Scientist: The target is a DUF6922 domain-containing protein from Cryosericum: MSIVVRTIHGRQYAYVSRREGKRMIQTYLGPMSRPDVQAAVDGLFEEKGIPERLRRLFWDTDPESLDLSRHATAIIERVLEMGDLQDVRWLQHRYTGTTIAQVLTLSKGLSPRSRVFWNLWFGREEPCAP

The starting minibinder is: NKKEKKKKKFKVILEDLKEALELALEMIKNDGFMSLSEIRQKKRRFKKIKKEIEKMEKKNENKEMFKKLKKLVKEVLKELEKLEKEKKKEQ

In silico complex, binder last:
């Protein structure tokens, strides 16, 4: 199940897309300007797997097999290493700052350049003084 | 021999800091989604980094690198001030 936002004449409308057997079924939620629609989108966003646009970052894995809780480390590493700003915004909404900081501290999958930058950006900087 | 190894390590750390500041500047210029609260938090963060750079400069001989680092962090703070003023106008 995933969220689909369509822009029509400059306005945004939310749909829920889900697989039912071989079919994809879309259910209209309403305009994103409505607070109850925004709340429903936020709730569904928290319950389900990776967003559709993030699938491009996981070319080497079946995205249906990714669990946001069980595979949190791998997802955070991939987004921080290869994602754009919108992907990182999603990451910050889905995972706590503490969880992201733990990955930054313990990860072996991040390049040194990415680790230094994100530590600086999130406030988890390596010691600057000798 | 230990002094040479520490100097090489410290040089790498300074280069990494320079690159991180360059990337931070680019992200701030291209990120229109920071809230006023986030902007103010980043201002406090980079003011602290500026003080740390100035502290390291007093203990080190690489004047040219520290000139670059100070310039970069000042540019980051300038862009954050610009964004803060823009967000206040949206209120």
């Amino acid at each position: 199940m995933s969220i689909v936002v369509r822009t029509i004449h400059g306005r945004q409308y939310a749909y829920v897309s889900r697989r039912e057997g071989k079919r994809m079924i879309q259910t209209y939620l309403g305009p994103m300007s409505r607070p109850d629609v925004q709340a429903a989108v936020d709730g569904l966003f928290e319950e389900k797997g990776i967003p559709e646009r993030l699938r491009r970052l996981f070319w080497d894995t079946d995205p249906e097999s990714l669990d946001l809780s069980r595979h949190a480390t791998a997802i955070i590493e991939r987004v921080l290493e290869m994602g754009d700003l919108q992907d990182v915004r999603w990451l910050q909404h889905r995972y706590t700052g503490t969880t992201i900081a733990q990955v930054l501290t313990l990860s072996k999958g991040l390049s040194p350049r990415s680790r230094v930058f994100w530590n600086l950006w999130f406030g988890r900087e390596e010691p600057c003084a000798p | 021999n230990k002094k040479e190894k520490k100097k090489k390590k410290f040089k790498v750390i300074l280069e990494d800091l320079k690159e991180a500041l360059e990337l931070a500047l680019e992200m701030i210029k291209n990120d229109g989604f920071m809230s006023l609260s986030e902007i103010r938090q980043k201002k406090r963060r980079f003011k602290k980094i500026k003080k740390e750079i100035e502290k390291m400069e007093k203990k080190n001989e690489n004047k040219e690198m520290f000139k670059k680092l100070k310039k970069l962090v000042k540019e980051v703070l300038k862009e954050l001030e610009k964004l803060e003023k823009e967000k206040k106008k949206e209120q």

All structures and binding effects here are inferred by computation rather than measured.

Does binding rise after L17K+L21M in the binder?

Colleague: No, it is predicted to fall. In the binder's first helix, M21 only grazes target L120 where leucine packed against it, and position 17 shifts its light touch from there to target V116. Binder R45 and I49 also lose their contacts with target L120, suggesting a looser grip around that residue.

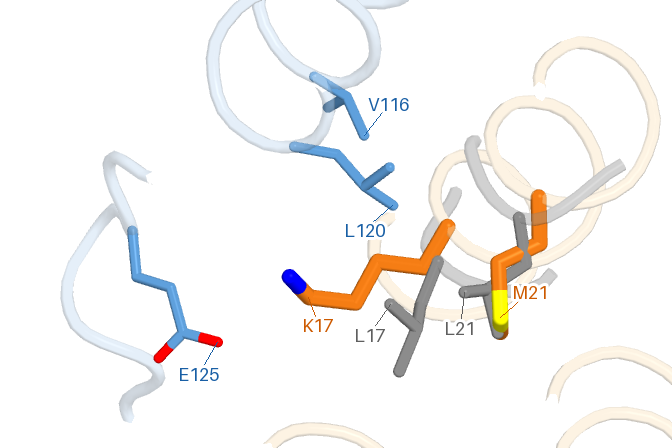
L17K+L21M is shown with old side chains gray, new ones orange, and target V116, L120 and E125 blue. Dashes in these pictures mark polar contacts in a single prediction; a bond that most other predictions lack is treated as absent in the text.

Scientist: Does D16A+K42L damage binding?

Colleague: It doesn't; predicted binding improves greatly, making this the running best. Binder A16 rests on target P112, whereas aspartate lay against target V116. In the second helix, binder L42 keeps lysine's packing on target W121 but gives up its backbone hydrogen bond, and binder R45 now bonds there. Removing charges beside nonpolar surfaces plausibly helps, though neither replacement can be credited alone.

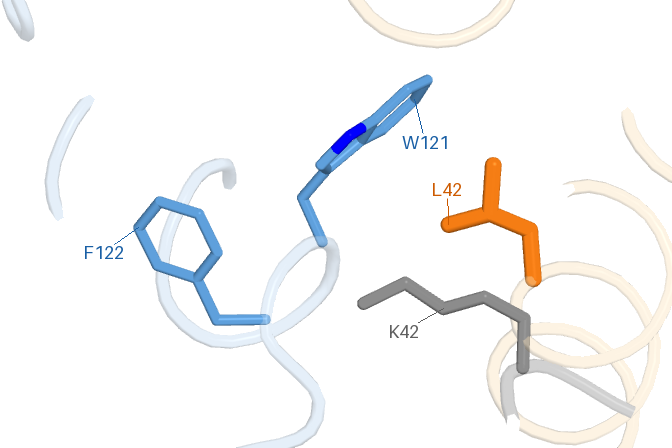
K42L is shown beside target W121 and F122.

Scientist: Would swapping the running best for the F10H+E19R variant improve binding?

Colleague: No, the predicted change is lateral, so we keep neither. Binder position 10 has no steady contact either way, and position 19 lies against target R113 with either charge, suggesting that charge matters little there.

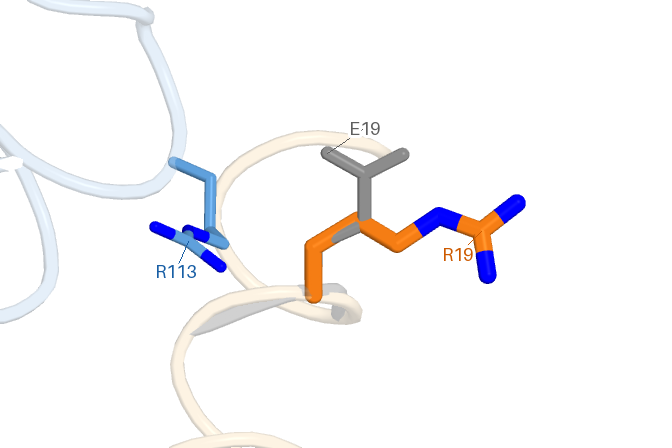
E19R is shown beside target R113.

Scientist: Is I13L+L17F enhancing, neutral or detrimental for affinity?

Colleague: Detrimental, as modelled. Binder position 13 still makes no lasting contact, while F17 settles on target V116 where leucine brushed target V116 and L120. These contacts don't explain the loss.

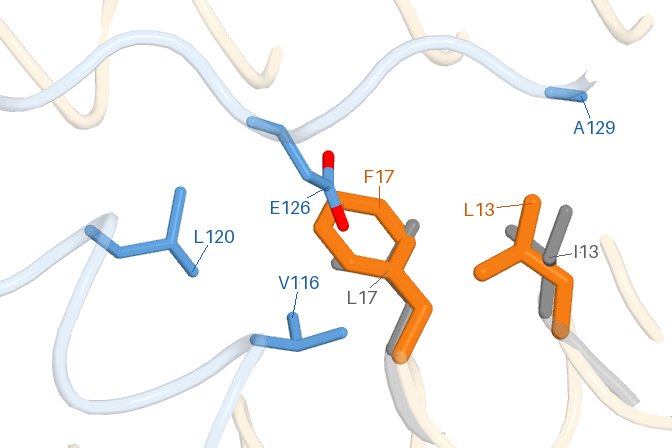
I13L+L17F is shown with target V116, L120, E126 and A129.

Scientist: Does the F33Q variant enhance binding?

Colleague: No, predicted binding is essentially unaltered. In the binder's loop, phenylalanine skims target Q86 and R89, and glutamine skims only the latter. The ring apparently contributes little.

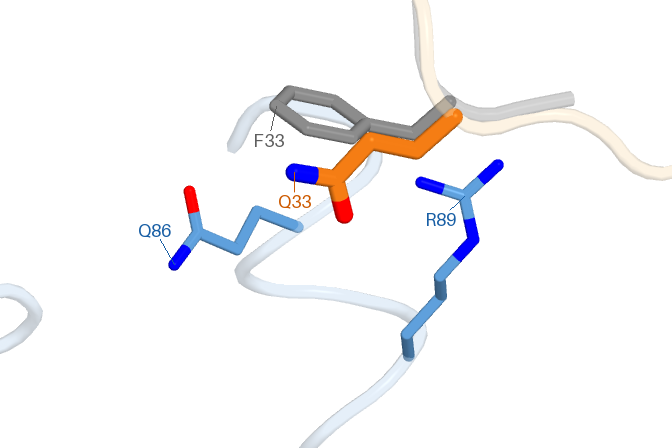
F33Q is shown with target Q86 and R89.

Scientist: Is I28N an upgrade?

Colleague: No, a large predicted downgrade. Binder I28, late in the first helix, packs against target W121, and with asparagine the binder cannot be placed reliably. A polar amide is probably a poor substitute for hydrocarbon against that ring.

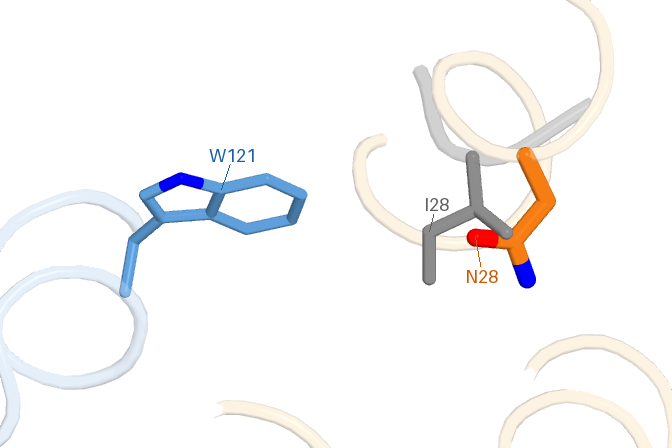
I28N is overlaid on the earlier design's pose beside target W121.

Scientist: Does binding rise after A20S?

Colleague: No, it is expected to fall. Binder S20 keeps alanine's packing on target V116 and F117 and adds hydrogen bonds to the backbone of target R113 and F117. Burying a hydroxyl may cost more than those bonds repay.

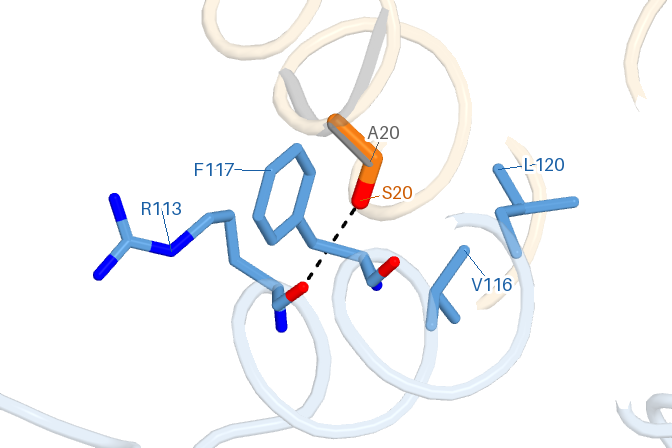
A20S is shown among target R113, V116, F117 and L120.

Scientist: Does I28F+L42F damage binding?

Colleague: It does; predicted binding suffers badly. Both binder positions still contact target W121, but the salt bridge from binder D31 to target R89 disappears. Two added rings may crowd the tryptophan and shift the binder's loop.

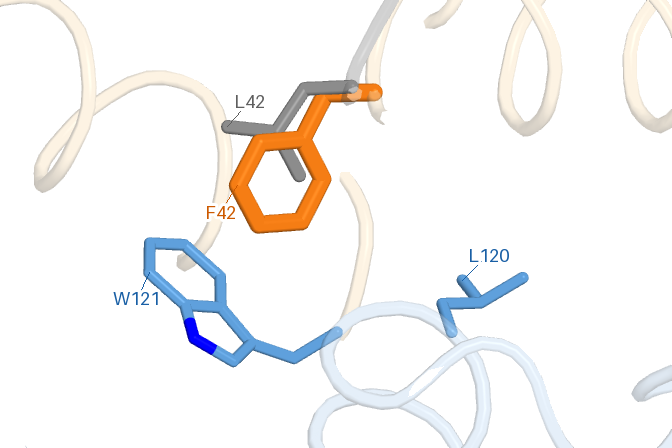
L42F is shown beside target L120 and W121.

Scientist: Would adding L17K alone improve on the running best?

Colleague: No, it is a major predicted setback. Binder L17 lightly touches target V116 and L120, while lysine leaves the latter and just reaches target E126. Elsewhere, binder E19 loses target R113, and binder E52 nears the like-charged target E125. A charge beside this nonpolar patch seems costly, even with a glutamate nearby.

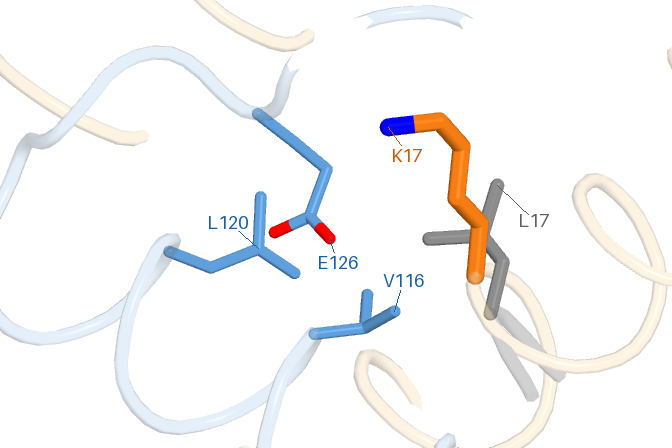
L17K is shown with target V116, L120 and E126.

Scientist: How would you classify the effect of A20L+E38F on affinity?

Colleague: Strongly detrimental in the prediction, with no dependable bound arrangement. Binder A20 nestles against target V116 and F117, where leucine may not fit, and phenylalanine cannot reproduce binder E38's salt bridge to target R89. Either replacement could be responsible.

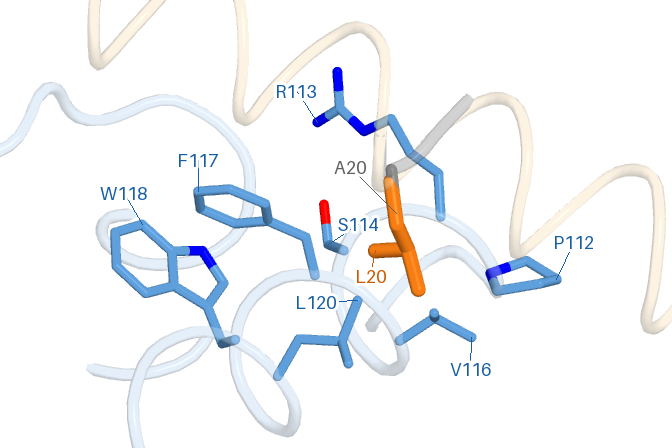
A20L is overlaid on the earlier design's pose, with target residues including R113, V116 and F117.

Scientist: Does the I13Y variant enhance binding?

Colleague: Yes, it enhances predicted binding and becomes the running best. Binder I13, in the first helix, had no stable contact, but tyrosine reaches target V116, and binder F10 gains packing on target P130. The longer aromatic side chain probably extends the covered surface.

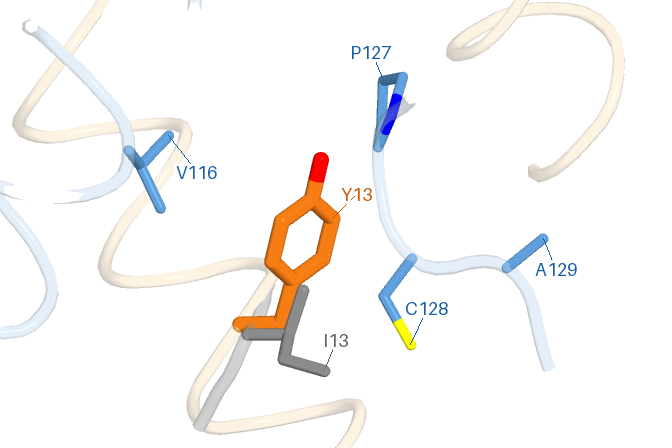
I13Y is shown with target V116, P127, C128 and A129.

Scientist: Is F10V+I39V an upgrade?

Colleague: No, more of a predicted sidegrade, and it isn't kept. Binder V10 meets target P130 as phenylalanine did, so a smaller nonpolar group seems sufficient. Binder position 39, in the second helix, has no steady contact either way.

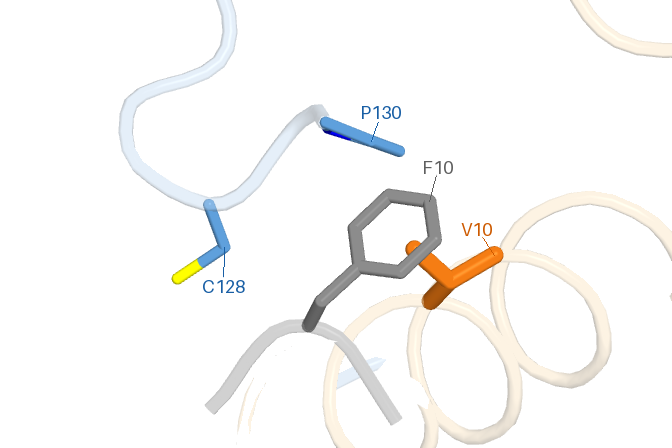
F10V is shown with target C128 and P130.

Scientist: Does binding rise after R45N+E54K?

Colleague: No, predicted binding stays flat. In the second helix, binder N45 loses arginine's packing on target F122 but preserves the hydrogen bond to target W121's backbone and the contact with target G123. Binder position 54 engages nothing consistently with either charge.

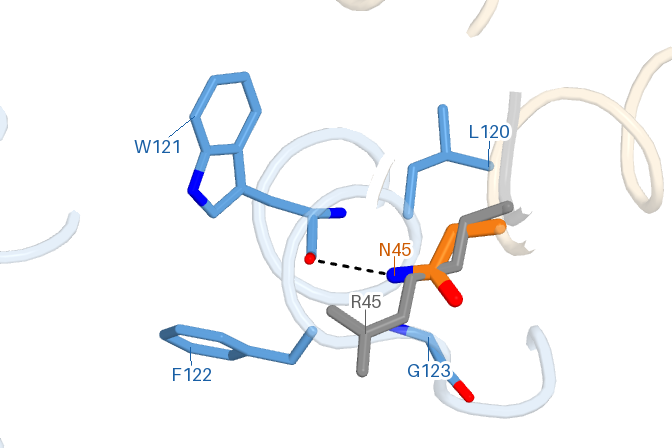
R45N is shown with target L120, W121, F122 and G123.

Scientist: Does F46V damage binding?

Colleague: It does; modelled binding suffers. Binder F46 lies against target W121, whereas valine meets target L120 instead. Binder I28 also loses the tryptophan, so the smaller side chain probably leaves that ring less enclosed.

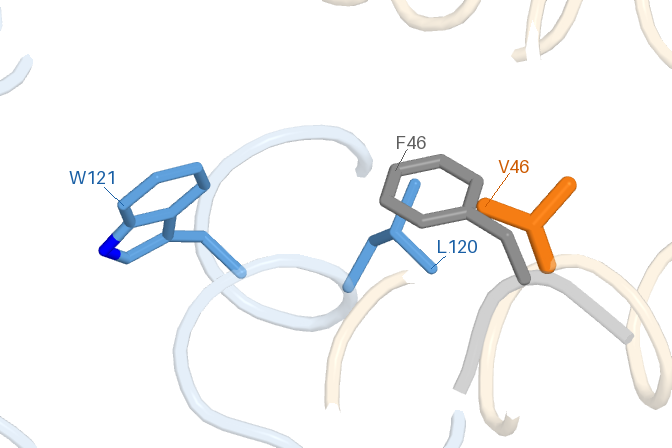
F46V is shown beside target L120 and W121.

Scientist: Would swapping the running best for the L23S+R45K variant be an improvement?

Colleague: No, a severe predicted setback. Binder L23 covers target R113 and F117, while serine offers only a hydrogen bond to the arginine. Binder K45 retains the backbone bond to target W121, though binder F46 loses that residue. Lost nonpolar packing is a likely cause, but the two replacements' effects aren't separated.

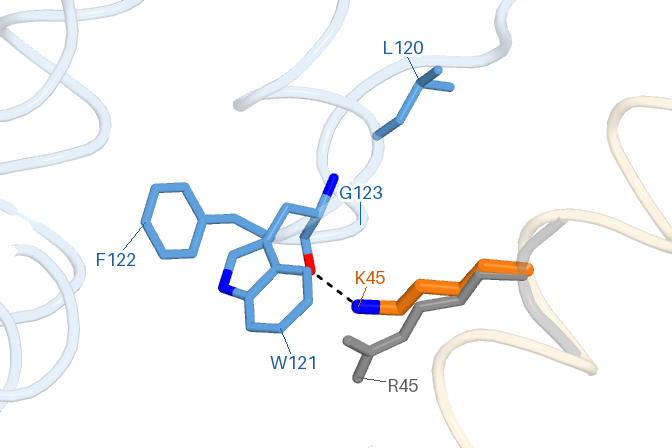
R45K is shown with target L120, W121, F122 and G123.

Scientist: Is R45V enhancing, neutral or detrimental?

Colleague: Detrimental to computed affinity. Binder V45 rests on target L120, but its side chain cannot hydrogen-bond to target W121's backbone, and binder F46 loses that tryptophan too. Since asparagine kept the bond and was tolerated, a donor seems useful here.

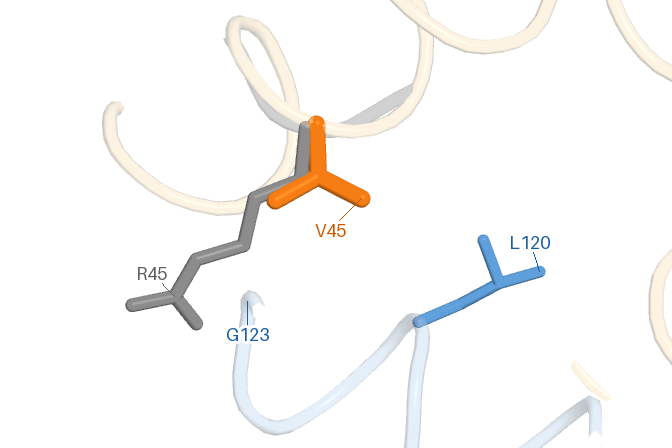
R45V is shown with target L120 and G123.

Scientist: Does the A24I+L42M variant enhance binding?

Colleague: No, it sharply reduces predicted binding. Binder I24 adds target L120 to alanine's contact with target F117, and binder M42 stays on target W121. However, binder M27, I28 and R45 lose target W118, W121 and F122, respectively. Bulk at position 24 may prop the surfaces apart, though methionine could contribute.

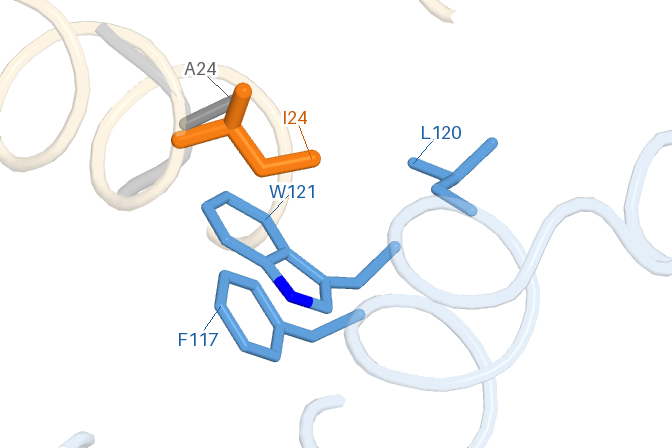
A24I is shown with target F117, L120 and W121.

Scientist: Is A16W+M34Q an upgrade?

Colleague: No, a steep downgrade is predicted. Binder W16 spreads beyond target P112 onto R113 and V116, while binder E19, A20 and L23 lose contacts there. In the loop, binder Q34 gives up methionine's packing on target W121 and only brushes target R89. The tryptophan may displace its neighbours, and the lost loop contact may also matter.

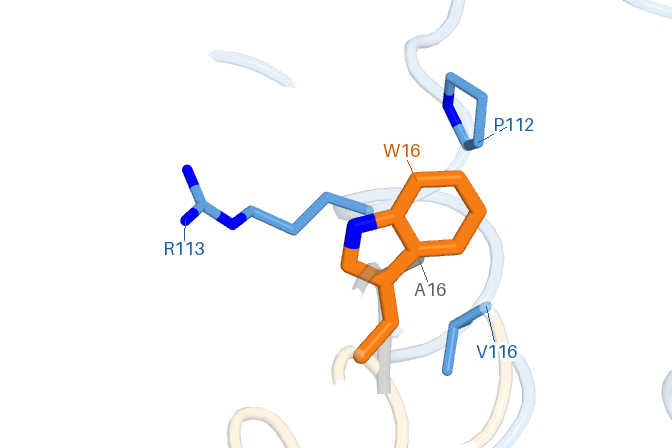
A16W is shown with target P112, R113 and V116.

Scientist: Does binding rise after R45N alone?

Colleague: No, it stays about flat in the prediction, and the running best stands. Binder N45 hydrogen-bonds to the backbone of target L120 as well as W121, keeping the contact with target G123 but not F122. This suggests that backbone bonding matters more here than arginine's charge.

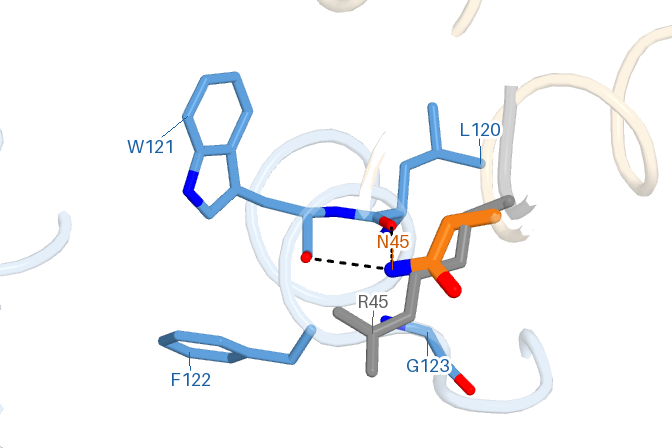
R45N is shown beside target L120, W121, F122 and G123.

Scientist: Which design is best overall?

Colleague: The one carrying I13Y+D16A+K42L, with a confidently modelled interface and far better predicted binding than the start: NKKEKKKKKFKVYLEALKEALELALEMIKNDGFMSLSEIRQLKRRFKKIKKEIEKMEKKNENKEMFKKLKKLVKEVLKELEKLEKEKKKEQ

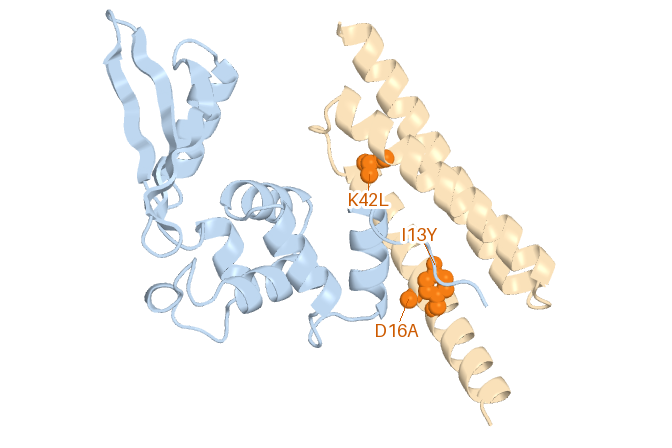
The whole complex is shown with the target pale blue, the binder pale orange, and the I13Y+D16A+K42L side chains as orange spheres.

Scientist: What does this target want from a binder?

Colleague: The predictions favor close nonpolar cover over target V116, F117, L120 and W121. Along the binder's first helix, that means tyrosine at 13, leucine at 17 and 23, and alanine at 20. Alanine probably suits 16 and 24 too, although those positions changed only in pairs. Binder M27 spans target L85, F117 and W118, and binder D31 forms a salt bridge with target R89.

Around target W121, they favor binder I28, M34, L42 and an aromatic F46, with I49 covering neighbouring target L120. Binder position 45 does best with a hydrogen-bond donor such as arginine or asparagine, while 10, 19, 33, 39 and 54 appear tolerant of the replacements tried.

They disfavor polar or charged replacements at binder 17, 20 and 28, valine at 45 or 46, and probably extra bulk where the fit is already close. An added contact or hydrogen bond is no guarantee of better predicted binding, especially when existing packing is lost.